The surface covered here spans helices, a strand and nearby loops, mixing phenylalanine rings with acidic and basic side chains. It belongs to holo-[acyl-carrier-protein] synthase from Pseudomonadota, and the design facing it is a helical minibinder of 70 residues.

Target sequence: MIIGIGTDICEINRIQPGAGFANKILSEAELEILQSKKNKQAYLAKRFAVKEAVSKAFGCGIGAKIAFKDITVLNDEFGAPFITISDNAKAKLPEFSNIHVSISDEKNYAIAYVVVERI

Starting binder: NKKLRKEIKDLIGLVRRIFDMLFVQVYRKYKESGDISEDSIKKQNKEFDSLMKIENEIKKELYKLLKAAQ

Computed backbone of the complex, before any changes:
Amino acid sequence: MIIGIGTDICEINRIQPGAGFANKILSEAELEILQSKKNKQAYLAKRFAVKEAVSKAFGCGIGAKIAFKDITVLNDEFGAPFITISDNAKAKLPEFSNIHVSISDEKNYAIAYVVVERI
Amino acid sequence: NKKLRKEIKDLIGLVRRIFDMLFVQVYRKYKESGDISEDSIKKQNKEFDSLMKIENEIKKELYKLLKAAQ
């Protein structure tokens, strides 16, 4: 059963590429990956869009129940994005089984789609 | 003291969530304006920097208390 859906579109140029913004938005695992990225601004914009979409899918804004750092967006061995939620945030959220994510981008924009389900 | 350390850690988490909410509000304000000029982005980033500075000042004091509560 789908219990929530969220989307966000992000203008890449609006995302500050500096370390301050990165440290605010990214989890530890994501910060480690950022160090190897050639286009840090695009990476940050995609993660920001995903995290906004996650909060919308749960029906709560970022900061109400979950922080940016409670959400981690990684890629599997095939390059497909996947999301993990911290245990602390899981305790505050509705029960869920899976979170699905799709990310698309072009020169100026990144878009994220998130679906939360409970089986 | 385990109880005190837990309370300080909970406060740090709350501060983070409050400033995440404020950060998103600034982002949405400038996004909704539709203005993508360099001046608009600089103004947005100045507000981001101000928020991050205040958050870091608060967290610095809380980390001092956490260290003292060991």

All structures and binding outcomes here come from computation, not measurement. Every mutation is in the binder, and each candidate is compared with the parent sequence, the best design up to that point.

What happens on changing arginine 16 to serine and methionine 21 to asparagine, both in the first helix?

Prediction: Binding is expected to be much weaker. Arg16 rests against the target's Ala67, whereas serine only grazes target Lys24. Asn21 trades methionine's packing on target Gly63 for a hydrogen bond to the neighboring Ile62 backbone. Lost packing may outweigh the new bond, though neither mutation can be blamed alone.

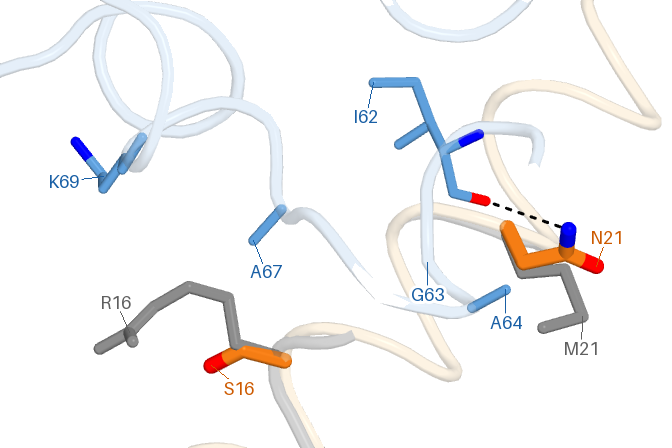
Arginine 16 to serine and methionine 21 to asparagine near target Ile62, Gly63 and Ala67, with old side chains gray, new ones orange and target residues blue. These views use one predicted model apiece and draw its polar contacts as dashes; only those that persist from model to model count as bonds in the text.

What about phenylalanine 23 to isoleucine, further along that helix?

Prediction: Computed affinity increases. Phenylalanine lies against the target's Phe21 and Lys24, while isoleucine meets its Phe21 and Phe68. The binder's Met52 also gains contact with target Phe21 and Lys24, suggesting that a smaller hydrophobe lets the second helix settle in. Ile23 joins the parent sequence.

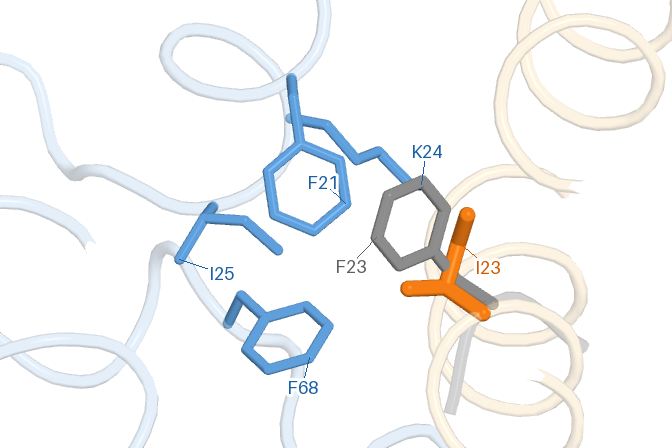
Phenylalanine 23 to isoleucine beside target Phe21, Lys24 and Phe68.

How does the binder respond to arginine 28 to proline plus asparagine 45 to threonine?

Prediction: The pair is expected to hurt badly. Arg28's salt bridge to target Glu52 disappears, and proline finds no lasting contact. On the second helix, Thr45 still touches target Gln16. Proline, which also tends to disrupt helices, is the likelier cause.

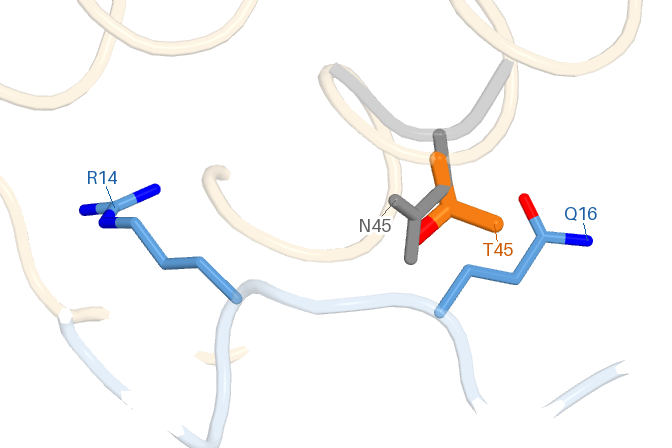
Asparagine 45 to threonine near target Arg14 and Gln16.

And phenylalanine 19 to valine with arginine 28 to tyrosine?

Prediction: The combination is predicted to be neutral. Valine packs against target Lys24, which phenylalanine only brushes. Tyr28 replaces the salt bridge with hydrogen bonds to the target's Asp8, Glu52 and Lys56, perhaps a fair exchange in so polar a patch. The parent sequence stays.

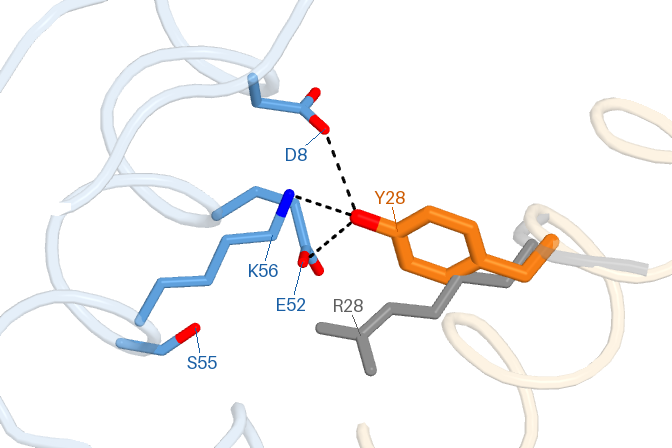
Arginine 28 to tyrosine among target Asp8, Glu52 and Lys56.

What follows from arginine 28 to methionine and glutamate 55 to arginine?

Prediction: Modelled binding is far weaker, and the candidate cannot be placed reliably. In the parent sequence, Arg28 pairs with target Glu52, and Glu55, on the second helix, with target Lys24. Removing one charge and reversing the other probably forfeits both salt bridges.

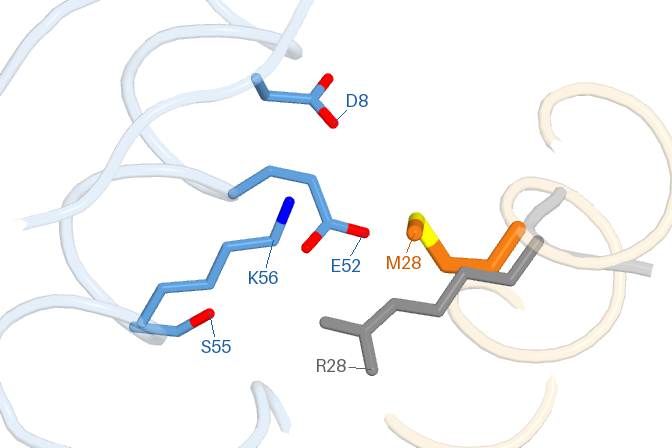
Arginine 28 to methionine, overlaid on the parent's pose, near target Asp8, Glu52 and Lys56.

What does aspartate 20 to phenylalanine do?

Prediction: It is predicted to be strongly deleterious, leaving the binding position uncertain. From the first helix, Asp20 forms a salt bridge with target Lys24 and a hydrogen bond to the target's Phe68 backbone. A phenyl ring can make neither, which likely matters more than having hydrophobic neighbors.

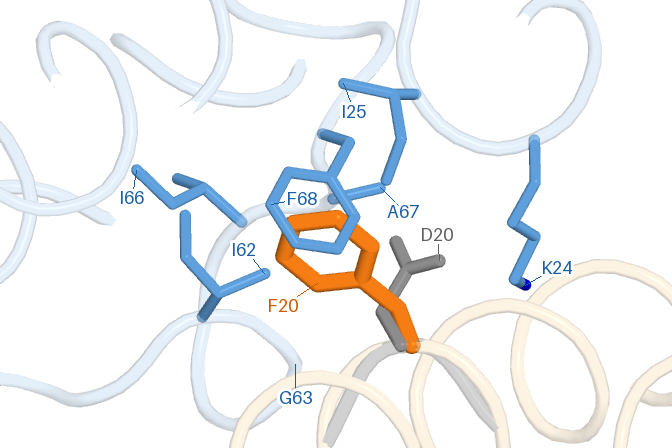
Aspartate 20 to phenylalanine, overlaid on the parent's pose, near target Lys24, Ile62 and Phe68.

How does tyrosine 27 to valine fare?

Prediction: Expected affinity decreases. This first-helix tyrosine reaches the target's Cys10, Arg14 and Phe48 and hydrogen bonds to its Asp8. Valine keeps only the Phe48 contact, apparently being too short to span the site. The binder's Arg28 also loses its salt bridge.

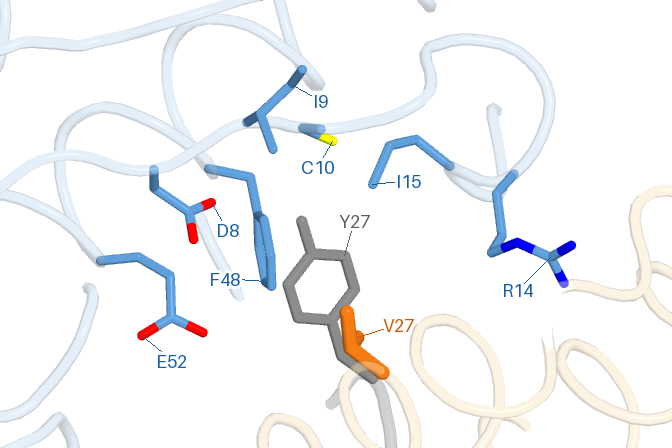
Tyrosine 27 to valine among target Asp8, Cys10, Arg14 and Phe48.

What comes of lysine 31 to arginine and isoleucine 41 to leucine, one on each helix?

Prediction: Modelled binding is stronger. Arg31 keeps the salt bridge to target Asp8, exchanges contact with target Ile9 for packing on Arg14, and no longer sits near the target's positive Lys56. Leu41 stays against target Arg14 but leaves its neighbor Asn13. Reduced charge repulsion may contribute, though the two effects cannot be separated. Both mutations enter the parent sequence.

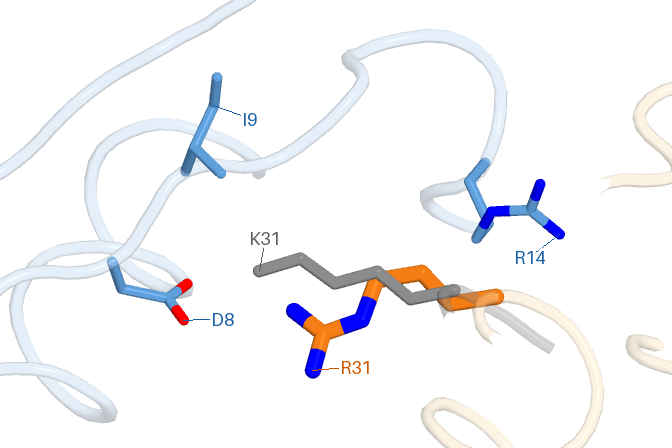
Lysine 31 to arginine beside target Asp8, Ile9 and Arg14.

In the loop between the helices, what about isoleucine 36 to lysine?

Prediction: Computed affinity is essentially unchanged. Packing against target Glu11 becomes a salt bridge, joined by a hydrogen bond to target Tyr109. Meanwhile, the binder's Tyr30 and Arg31 lose contacts with target Arg14, possibly cancelling the gain. The parent sequence keeps isoleucine.

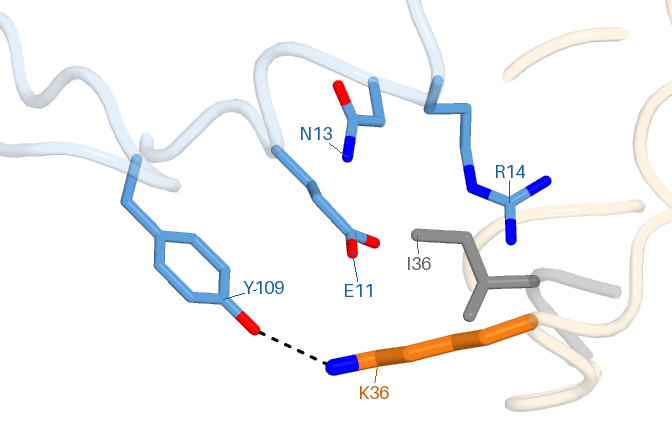
Isoleucine 36 to lysine near target Glu11, Arg14 and Tyr109.

What is the effect of tyrosine 30 to threonine?

Prediction: The mutation is expected to be neutral. Both residues hydrogen bond to target Arg14 through the first helix's backbone, so the side chain may matter little here. It is not carried forward.

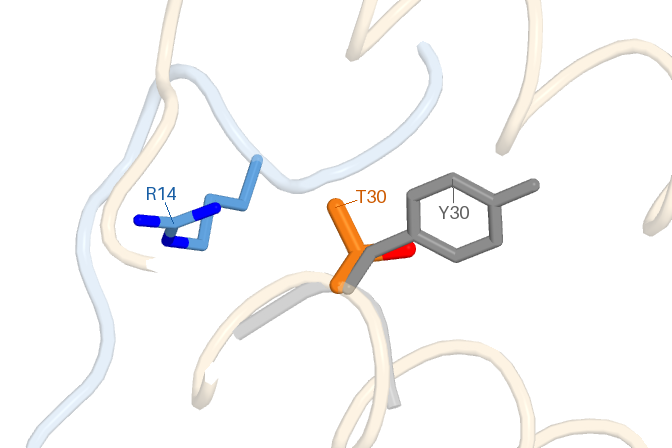
Tyrosine 30 to threonine beside target Arg14.

How do isoleucine 36 to aspartate and glutamate 55 to tyrosine fare together?

Prediction: This candidate is far inferior by the score. Asp36 gives up packing on target Glu11, whose negative charge may repel it. Tyr55 still lies against target Lys24 but cannot form the salt bridge. Either change could account for the drop.

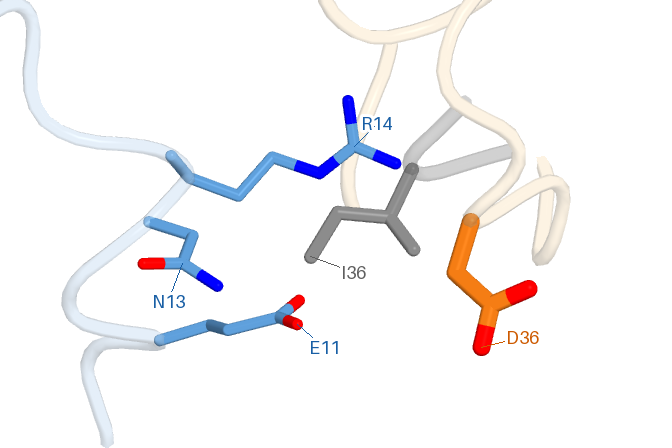
Isoleucine 36 to aspartate near target Glu11, Asn13 and Arg14.

What about methionine 21 to tyrosine with glutamate 55 to glutamine?

Prediction: Binding is computed to be weaker. Methionine's packing on target Gly63 gives way to glancing contact with that loop, and Gln55 offers target Lys24 a hydrogen bond in place of a salt bridge. Looser fit and lost charge may both contribute.

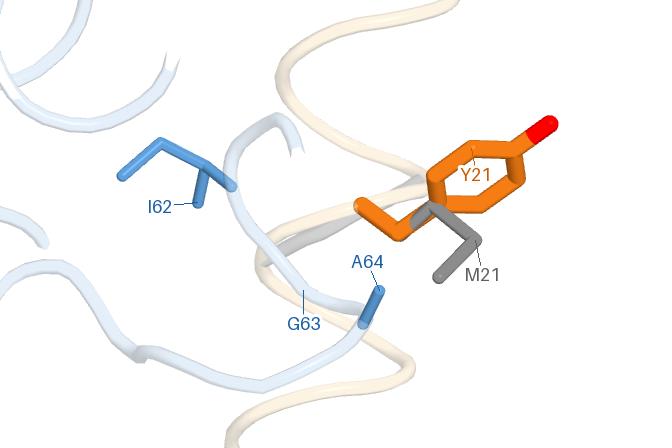
Methionine 21 to tyrosine beside target Ile62, Gly63 and Ala64.

What happens with aspartate 35 to proline and aspartate 49 to isoleucine?

Prediction: Expected affinity falls sharply, and no dependable complex emerges. Asp35, in the loop, hardly reaches target Arg14, while Asp49, on the second helix, hydrogen bonds to target Gln16. Isoleucine cannot supply that bond and proline may reshape the loop, but the contacts do not settle the cause.

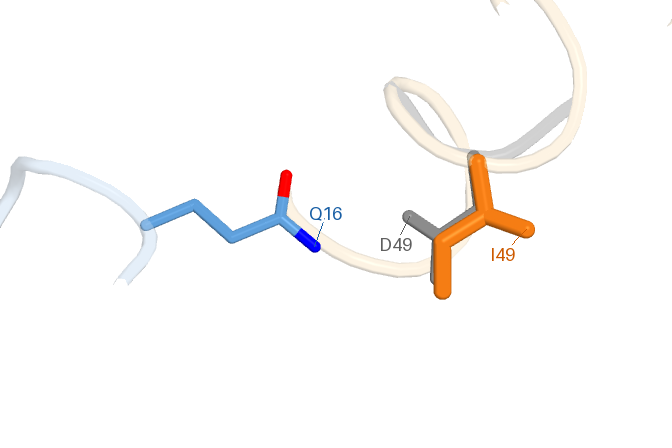
Aspartate 49 to isoleucine, overlaid on the parent's pose, beside target Gln16.

And tyrosine 30 to glutamate with asparagine 45 to threonine?

Prediction: These mutations are expected to hurt. Glu30 preserves the backbone bond to target Arg14, but Thr45 only skims target Gln16, where asparagine packs. The binder's Ile23 also loses target Phe21, and its Arg31 loses target Arg14. New contacts from binder Gln44 to that arginine apparently do not compensate.

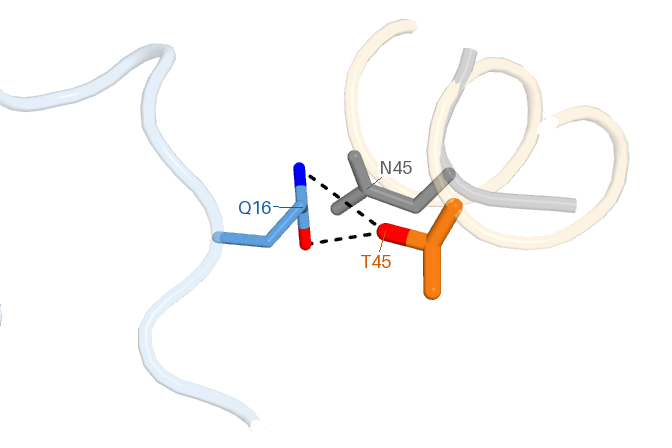
Asparagine 45 to threonine next to target Gln16.

What does isoleucine 23 to glutamate do?

Prediction: It is predicted to be highly deleterious, with no trustworthy placement on the target. In the current parent sequence, Ile23 nestles against target Phe21 and Lys24. Despite the nearby lysine, burying a carboxylate against an aromatic ring is probably costly.

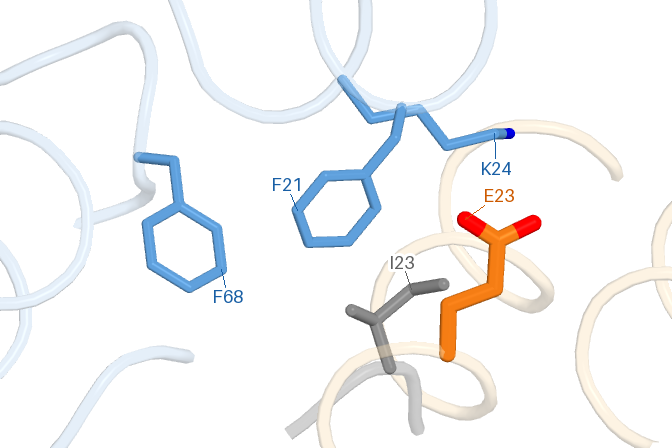
Isoleucine 23 to glutamate, overlaid on the parent's pose, near target Phe21, Lys24 and Phe68.

How about aspartate 20 to tyrosine plus arginine 28 to histidine?

Prediction: Modelled affinity decreases steeply, and the binder's position is unresolved. The original residues form salt bridges with target Lys24 and Glu52, respectively. Neither tyrosine nor the shorter, mostly uncharged histidine is likely to reproduce them.

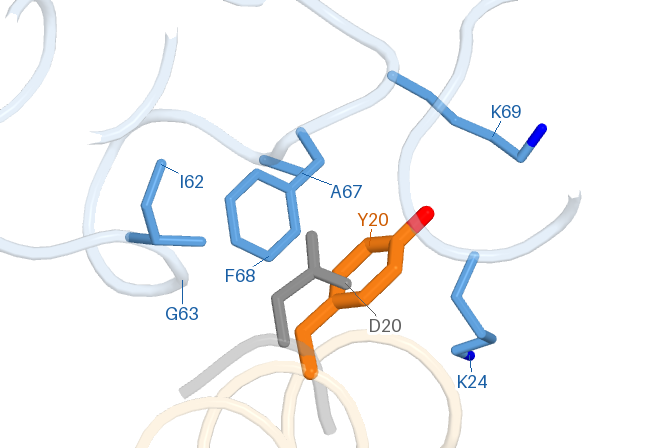
Aspartate 20 to tyrosine, overlaid on the parent's pose, near target Lys24, Ile62 and Phe68.

What results from tyrosine 27 to arginine?

Prediction: Binding is expected to be much weaker. Tyrosine packs against target Arg14 and Phe48, whereas arginine finds no stable partner. The binder shifts, and its Arg28 loses the salt bridge to target Glu52. Losing the ring plausibly matters, as with valine, and repulsion from target Arg14 may add to the cost.

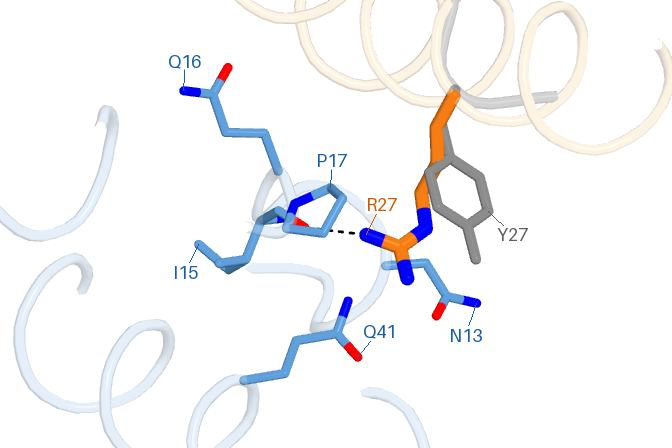
Tyrosine 27 to arginine, with the parent overlaid on the candidate's pose, near target Asn13, Ile15 and Gln16.

The best design overall carries phenylalanine 23 to isoleucine, lysine 31 to arginine and isoleucine 41 to leucine. It is far superior to the start by the score, and its interface is predicted with confidence.

Final binder: NKKLRKEIKDLIGLVRRIFDMLIVQVYRKYRESGDISEDSLKKQNKEFDSLMKIENEIKKELYKLLKAAQ

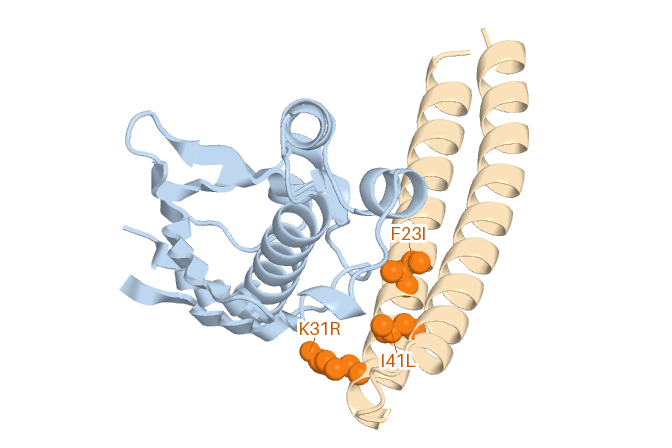
The final complex, with the target pale blue, the binder pale orange and side chains that differ from the start as orange spheres.

For this target, the predictions favor a first helix with aspartate at 20 to engage target Lys24 and the Phe68 backbone, a compact hydrophobe at 23 against target Phe21, and tyrosine at 27 across target Arg14 and Phe48. Around these they favor matched charges: binder Arg28 with target Glu52, binder Glu55 with target Lys24, and binder Arg31, introduced alongside Leu41, with target Asp8. Evidence from paired mutations also supports keeping the binder's Met21 and Asn45.

There is room for threonine at 30, lysine at 36 and, together with valine at 19, a hydrogen-bonding tyrosine at 28. The predictions argue against aromatic rings at 20, a negative charge at 23, and valine or arginine at 27. With less certainty, since these changes come in pairs, they also disfavor proline at 28 or 35 and giving up the salt bridges at 28 and 55 without a comparable replacement.